Designing an antibody Fv against L-rhamnose mutarotase

The surface this antibody covers on L-rhamnose mutarotase from Oceanobacillus iheyensis is mostly helical. A tryptophan, a proline, a valine and a phenylalanine offer nonpolar patches, with glutamates and lysines set among them. All structures and binding effects described here are predicted by a model, and none comes from an experiment.

Target sequence: MKRKGFIMTVYPDKHDEYEKRHNEIWPEMVAELKKHGAHNYSIFLDKQTNQLFGYIEIEDEEKWSKMAETSINQKWWKFMKPVMKTNSDDSPVSTDLTEVFHMD

Starting design: VH: EVQLVQSGAEVKKPGESLKISCKGSGYKDDTPAIGWVRQMPGKGLEWMGIITYYALFKRYSPSFQGQVTISADKSITTAYLQWSSLKASDTAMYYCARLDHLSDDDDGDLWGQGTLVTVSS VL: DIVMTQTPLSSPVTLGQPASISCRSSQSLLLFENVYVLSWLQQRPGQPPRLLIYEASNRDSGVPDRFSGSGAGTDFTLKISRVEAEDVGVYYCMQDYYSKYTFGGGTKVEIK

Structure prediction before any mutation:
């Protein structure tokens, strides 16, 4: 399994709505993530900076790379667009992080 | 080609347990979400909860949380609805349904034929 | 929870005449853009429910074109342009916003 960390940005007035939408995540979205090899997916919010810190474990980079092309993921991106910063293709604006420590 | 076939009608007494089934077929590289819906005699539709076969992710309606157990066996594409102790008020028709058109390939929503559960002394 | 309010409760109609069913939600059903997570179901006597309309206005495969859905935001309408004998039954609106399904109370369509 490969560990990935990344940063996204929620709008300052949308913290509660961001959390609500994830607490009510579509069952189909969860199933698609698992189908594409996702495990232990967590997102943490720093309310002072509006930063979202994502952590995910993936089985395989190539399998995971196809998640973005799925119909359900594209719909999820459009659904989340009003609450967070997104690129022109509706993907979240995201900065990949470098892993500097891991302990089992 | 996708079908939902439910187990047969049940006649039970209060306090007995019950597990009814909903077998799906024709799923290919998909992630169906199967919902359970109750219809009490002469009444409308009430959703009870939802589950996925692949992820076994499930969510209950607040009215049914703790009242029933929803489960699935991915290897036979079967979802289950289960009571540990039936009440007379559980007398109803129970439907399973694929209510997810958000991640559709070619299939619309599908409904099982229903399972009539009668609970009486 | 999102409350779905359906009117009328009963709609007796003469064969060949139109029927109109209203559904109101307690909050907007907009998912994104112009996509609303509002469906219409038909339940004929003694049968399971059947999907008629999804995303407020799209007919499901095999649904006759006399059925049409419209609406936006919180107000939605199902219309049957010319009621036929086979259209007798109960009609439900349904929403699945946030994967929390709720149904309207139902509208009984019957021939008078």
């Amino acid at each position: 399994m490969k560990r990935k960390g990344f940063i996204m940005t929620v709008y300052p007035d949308k913290h509660d709505e961001y959390e609500k939408r994830h607490n009510e995540i579509w069952p189909e979205m969860v199933a698609e993530l698992k189908k594409h090899g996702a495990h232990n997916y967590s997102i943490f919010l720093d309310k002072q900076t509006n930063q979202l810190f994502g952590y995910i474990e993936i089985e395989d980079e190539e399998k995971w790379s196809k998640m973005a092309e799925t119909s359900i993921n594209q719909k999820w991106w459009k659904f989340m667009k009003p609450v967070m910063k997104t690129n022109s293709d509706d993907s979240p604006v995201s900065t990949d992080l470098t892993e500097v420590f891991h302990m089992d | 080609e996708v079908q939902l076939v439910q187990s047969g009608a049940e006649v039970k007494k209060p306090g007995e347990s019950l597990k009814i089934s909903c077998k799906g077929s024709g799923y290919k590289d998909d992630t169906p979400a199967i919902g359970w819906v109750r219809q009490m005699p002469g009444k409308g539709l009430e959703w009870m909860g939802i589950i996925t076969y692949y992820a076994l992710f499930k969510r209950y309606s607040p009215s049914f949380q703790g009242q029933v157990t929803i489960s699935a066996d991915k290897s036979i594409t079967t979802a289950y609805l289960q009571w540990s102790s039936l009440k007379a008020s559980d007398t109803a028709m129970y439907y399973c349904a694929r209510l997810d058109h958000l991640s559709d390939d070619d299939d619309g929503d599908l409904w099982g034929q229903g399972t009539l559960v009668t609970v009486s002394s | 929870d999102i409350v779905m309010t359906q009117t009328p409760l009963s709609s007796p109609v003469t064969l060949g005449q139109p029927a109109s069913i209203s559904c109101r939600s307690s909050q907007s059903l907009l998912l994104f853009e112009n996509v609303y997570v509002l469906s219409w179901l038909q339940q004929r006597p003694g049968q399971p429910p059947r999907l008629l309309i999804y995303e407020a206005s799209n007919r499901d495969s095999g649904v006759p074109d006399r059925f049409s859905g419209s609406g936006a935001g919180t107000d939605f309408t199902l219309k049957i342009s010319r009621v036929e004998a086979e259209d007798v039954g109960v009609y439900y609106c349904m929403q699945d916003y946030y994967s929390k399904y709720t149904f309207g109370g139902g509208t009984k369509v019957e021939i008078k």

Binder residues carry H: for the heavy chain or L: for the light chain, and target residues have no prefix. Numbering is sequential along each chain and follows no antibody scheme. Each round makes replacements in the template, the best design so far.

1. We begin in CDR-H3 with H:D100G, replacing an aspartate that sits near the target's Glu28. Predicted affinity rises slightly, and this design becomes the template. Glycine only grazes Glu28, so the likely benefit is relief of repulsion between negative charges. A new salt bridge from H:Asp104 to Lys75 may also help.

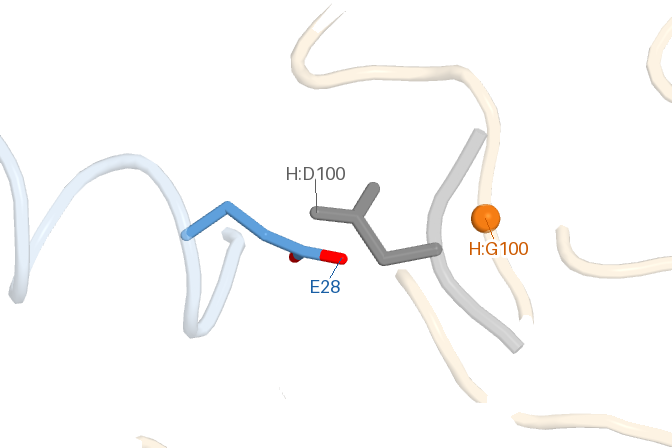
H:D100G beside Glu28, with the old side chain in gray, the new residue in orange and the target in blue. Here and below, any dashes link polar atoms that lie close in one sampled model; some don't hold up in repeat predictions, and the text doesn't count them.

2. Next come H:H101F and H:G108E, in the same loop. H:His101 makes a backbone hydrogen bond with Lys75, while H:Gly108 has no lasting contact. The pair ranks slightly better and is carried forward. Phenylalanine keeps the hydrogen bond and also rests against Lys75, whose long side chain offers nonpolar surface. H:Glu108 stays off the target, but the two effects cannot be separated.

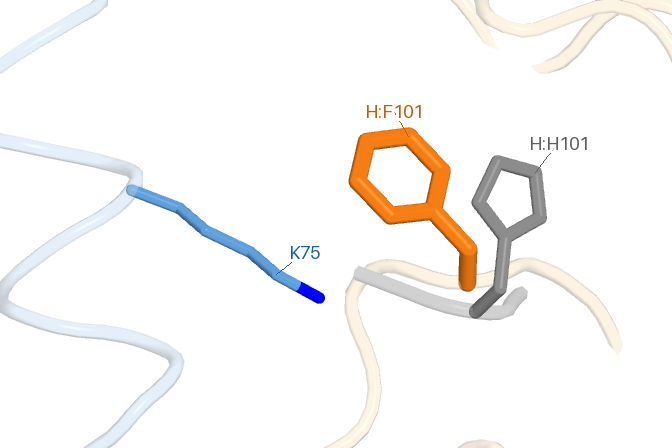
H:H101F with the target's Lys75.

3. This round combines H:L99Y in CDR-H3 with L:F32Y in CDR-L1. The leucine brushes Glu28, and the phenylalanine lies against Lys75, Lys78 and Phe79. Predicted affinity hardly moves, so the template stays. H:Tyr99 hydrogen-bonds to Glu28, and L:Tyr32 keeps the old ring's neighbors. Losses elsewhere, including a salt bridge from H:Asp30 to Lys35, may offset the new bond.

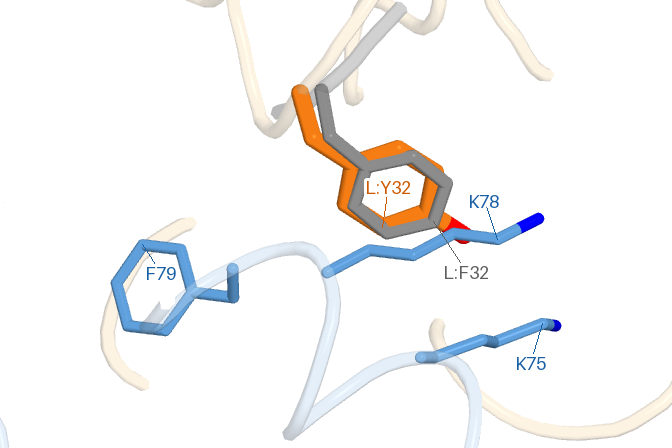
L:F32Y among Lys75, Lys78 and Phe79.

4. H:A33H replaces a CDR-H1 alanine that touches Glu28, and H:D104R replaces a CDR-H3 aspartate that now lies near the like-charged Glu32. The design ranks about the same and is set aside. Histidine still meets Glu28, while arginine just reaches Lys75. Reversing the charge may gain little because it trades an acidic neighbor for a basic one.

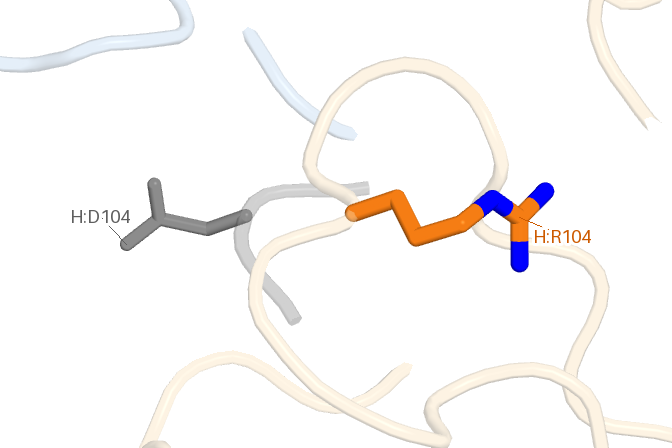
H:D104R, with the old binder overlaid on the new pose and no target residue near enough to draw.

5. Consider H:L102V and H:S103V, both in CDR-H3. The leucine leans on Trp26, and the serine has no regular partner. By the model, binding is about as likely as before, and the template is unchanged. The shorter H:Val102 leaves Trp26 and only skims Lys75, while H:Val103 remains uninvolved. The leucine's contact with Trp26 thus seems dispensable here.

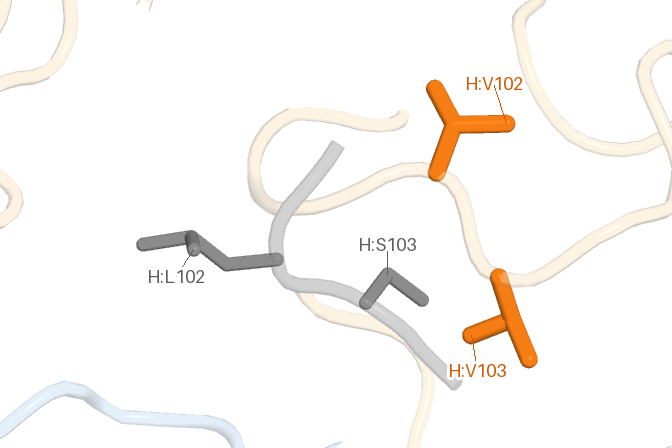
H:L102V and H:S103V, with the old binder overlaid on the new pose and no target residue near enough to draw.

6. H:L99Y and H:F101H are made together with L:K100H in CDR-L3. In the template, H:Leu99 grazes Glu28, H:Phe101 holds Lys75, and L:Lys100 forms a salt bridge with Glu24. Predicted affinity falls, and none is kept. The binder shifts, bringing H:Tyr99 to Pro27 and H:His101 to Trp26 and Glu28. L:His100, shorter than lysine and usually uncharged, scarcely reaches Glu24. The lost salt bridge is a plausible cause, though the other replacements and the shift could contribute.

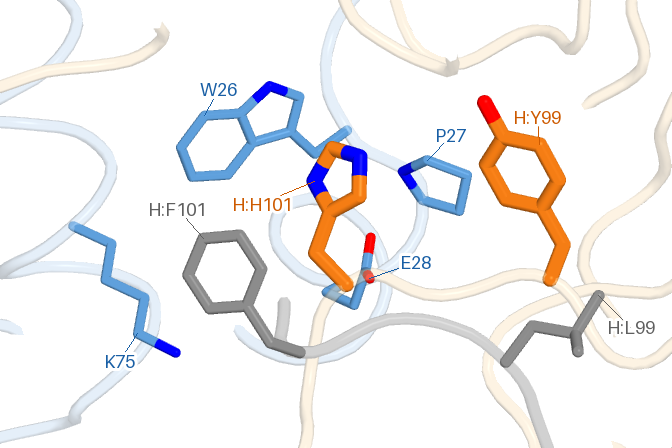
H:F101H and H:L99Y with Trp26, Pro27, Glu28 and Lys75.

7. Now H:L99Y and H:F101H accompany H:G100D. The leucine and phenylalanine start beside Glu28 and Lys75 respectively, and the glycine has no persistent contact. This design ranks worse and is dropped. The binder again moves, with H:Tyr99 and H:His101 touching the target only lightly. H:Asp100 puts a negative charge back near Glu28, probably restoring the repulsion removed in round 1.

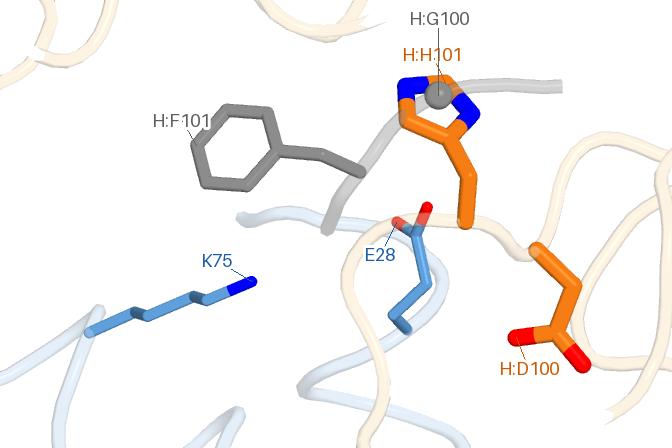
H:F101H and H:G100D near Glu28 and Lys75.

8. H:Y54E in CDR-H2 joins H:F101H and L:F32Y. H:Tyr54 lies along Lys34 and Lys35, H:Phe101 against Lys75, and L:Phe32 against Lys75, Lys78 and Phe79. The model finds this design more likely to bind, and it becomes the template. H:Glu54 contacts Ala31 and Lys35, H:His101 has no stable contact, and L:Tyr32 keeps the same partners. An acid beside the lysines is an attractive explanation, although no salt bridge from it appears and its effect is not isolated.

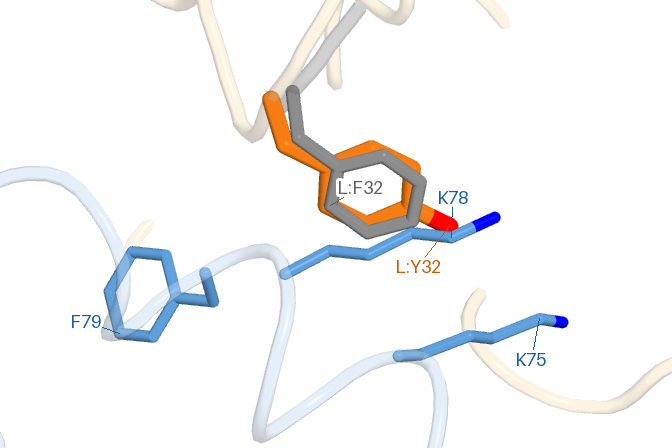
L:F32Y beside the target's Lys75, Lys78 and Phe79.

9. In the light chain, L:Y32F removes the hydroxyl from the ring beside Lys75, Lys78 and Phe79, and L:Y97L replaces a CDR-L3 tyrosine resting on Phe79. Predicted affinity is essentially level, so both tyrosines stay. L:Phe32 holds the same contacts, whereas L:Leu97 leaves Phe79 and merely brushes Trp26. Neither the hydroxyl at L:32 nor the ring at L:97 appears essential.

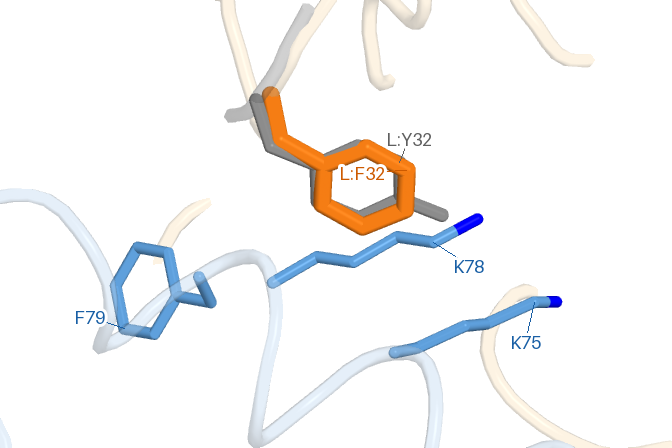
L:Y32F with Lys75, Lys78 and Phe79.

10. H:T52V and H:F57D in CDR-H2 come with L:E33D in CDR-L1. The threonine touches Pro27 and Ala31, the phenylalanine covers Pro27 and Val30, and the glutamate forms a salt bridge with Lys78. The result ranks worse, and the template stands. Valine preserves the threonine's contacts, but H:Asp57 loses hold of the target, and the shorter L:Asp33 no longer bridges to Lys78. Either the uncovered nonpolar patch or the broken ion pair could be responsible.

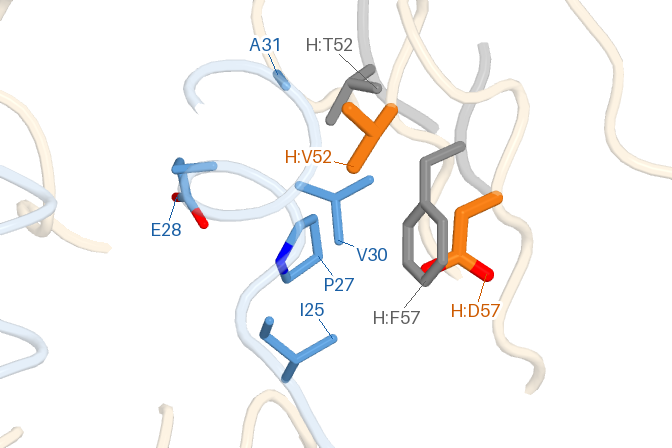
H:T52V and H:F57D with Ile25, Pro27, Glu28, Val30 and Ala31.

11. H:E54Y and H:G100D restore two starting residues. The glutamate contacts Ala31 and Lys35, and the glycine is just within reach of Glu28. Binding becomes less likely by the model, so neither is adopted. Tyrosine returns to Lys34 and Lys35, and aspartate again faces Glu28. Both replacements plausibly worsen the charge match, one by taking an acid away from lysines and the other by placing an acid near a glutamate.

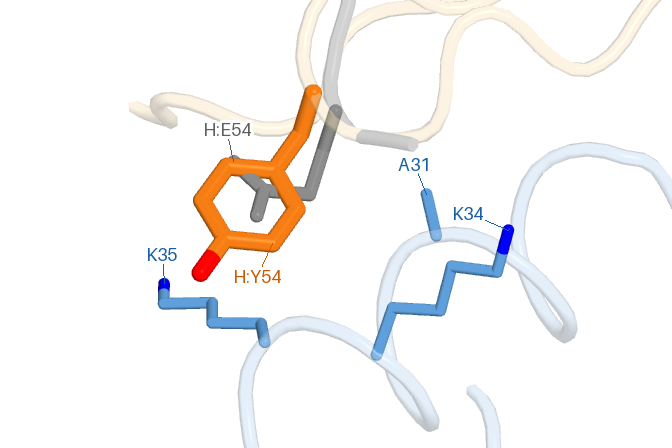
H:E54Y beside Ala31, Lys34 and Lys35.

12. H:E54K reverses the charge next to Ala31 and Lys35, while L:Y32F alters the ring against Lys75, Lys78 and Phe79. Predicted affinity falls sharply, and the design is discarded. H:Lys54 lies against Lys34, and neighboring CDR-H2 residues lose contacts with Pro27, Ala31 and Lys34. L:Phe32 keeps its partners, and exchanging these rings accompanied little change in rounds 3 and 9. The likelier cause is therefore a positive charge among the target's lysines.

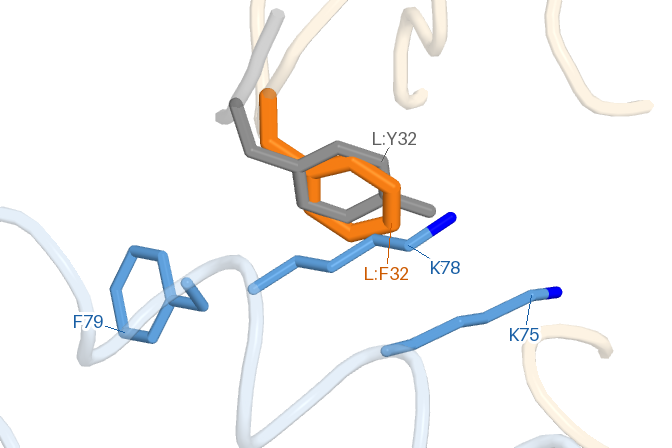
L:Y32F next to Lys75, Lys78 and Phe79.

13. H:R59K is made alone in CDR-H2. The arginine lies against Glu24 and hydrogen-bonds to the backbone of Asn23 and Ile25. The variant ranks worse, so arginine stays. Lysine bonds to the backbone of Glu24 and Ile25 and even gains a salt bridge with Glu24. These contacts do not readily explain the result, though arginine's broad, flat head may fit this stretch of backbone better.

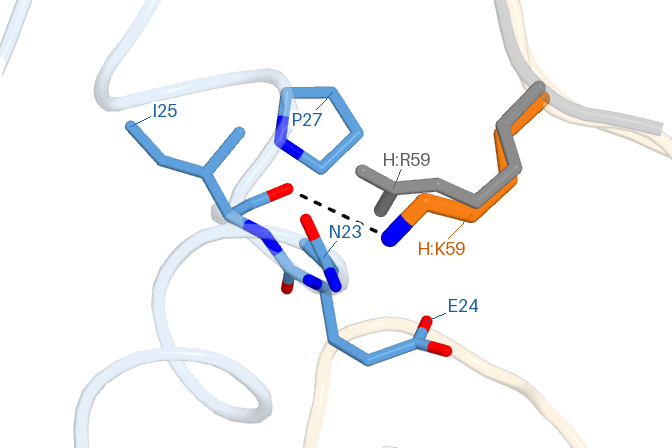
H:R59K with Asn23, Glu24, Ile25 and Pro27.

14. L:S99G removes a small CDR-L3 side chain that sits against Trp26 and Pro27. There is no appreciable change in predicted affinity, and the template keeps its serine. Glycine makes only glancing contact with both residues, suggesting that the serine side chain contributes little.

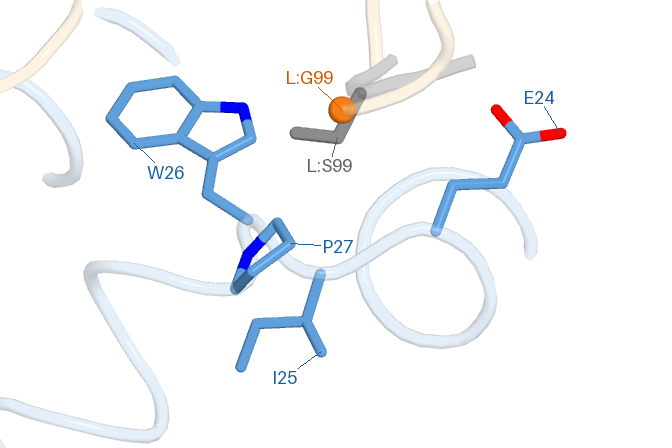
L:S99G with Glu24, Ile25, Trp26 and Pro27.

15. H:F57D is paired with L:Y97L, replacing one ring over Pro27 and Val30 and another against Phe79. By the model the design is less likely to bind, and it is not kept. Aspartate hardly meets its patch, and leucine finds no steady partner. Since L:Y97L was tolerated in round 9, suspicion falls on the heavy-chain replacement.

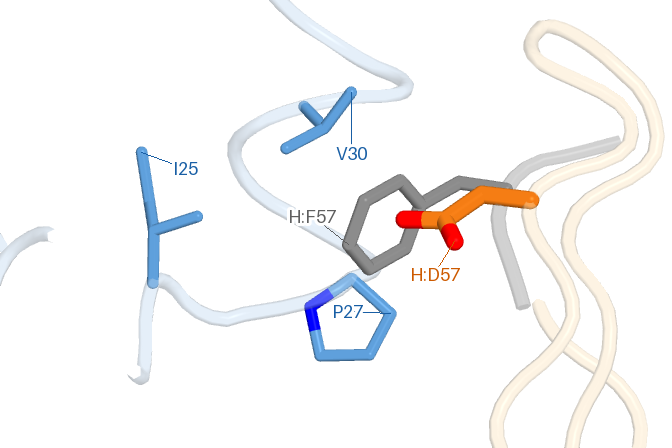
H:F57D near Ile25, Pro27 and Val30.

16. H:F57D is now made by itself, replacing only the ring that covers Pro27 and Val30. Predicted affinity falls, and phenylalanine remains. Aspartate makes faint contact with those residues, and H:Ile50 loses Pro27, as it does in rounds 10 and 15. This replacement is enough to lower the ranking, probably because a small charged group cannot cover nonpolar surface as a ring does.

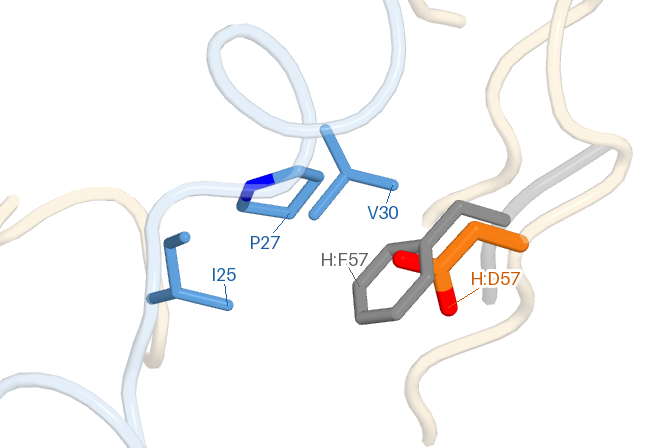
H:F57D with the target's Ile25, Pro27 and Val30.

The best design overall is the template from round 8. It carries H:Y54E, H:D100G, H:G108E and L:F32Y, with H:101 back at its original histidine. It ranks far better than the start, and the model has moderate confidence in its interface.

Final design: VH: EVQLVQSGAEVKKPGESLKISCKGSGYKDDTPAIGWVRQMPGKGLEWMGIITYEALFKRYSPSFQGQVTISADKSITTAYLQWSSLKASDTAMYYCARLGHLSDDDDEDLWGQGTLVTVSS VL: DIVMTQTPLSSPVTLGQPASISCRSSQSLLLYENVYVLSWLQQRPGQPPRLLIYEASNRDSGVPDRFSGSGAGTDFTLKISRVEAEDVGVYYCMQDYYSKYTFGGGTKVEIK

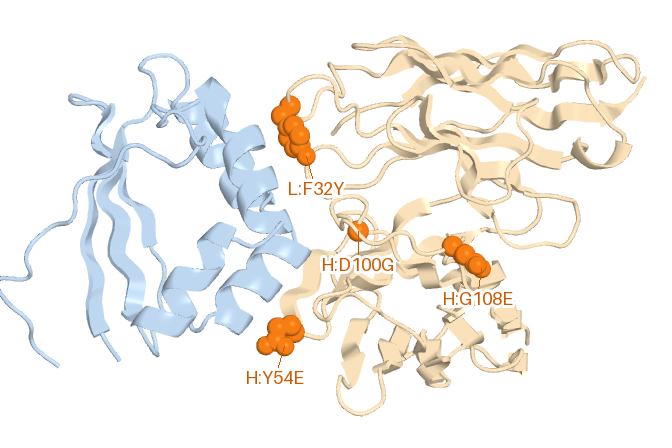
The final complex, with the target in pale blue, the binder in pale orange and side chains that differ from the start as orange spheres.

What does this target want from a binder? The predictions favor nonpolar cover for Pro27 and Val30, supplied by H:Phe57 with H:Ile50 and H:Thr52 alongside, and arginine over lysine at H:59, facing the backbone of Asn23 and Ile25. They slightly prefer glycine to aspartate at H:100, near Glu28. Combined replacements point less directly to an acid at H:54 near Lys35, a lysine at L:100 for Glu24, and a glutamate at L:33 long enough to reach Lys78.

Around Trp26 and Phe79, the modelled interface uses L:Leu31 and L:Tyr98, neither of which was varied, and a ring at L:32, where phenylalanine and tyrosine seem interchangeable. L:97, L:99 and H:102 appear more forgiving. The choices to avoid, by these predictions, are aspartate over the nonpolar patch at H:57, an acid facing Glu28 at H:100, and a positive charge beside Lys34 and Lys35 at H:54.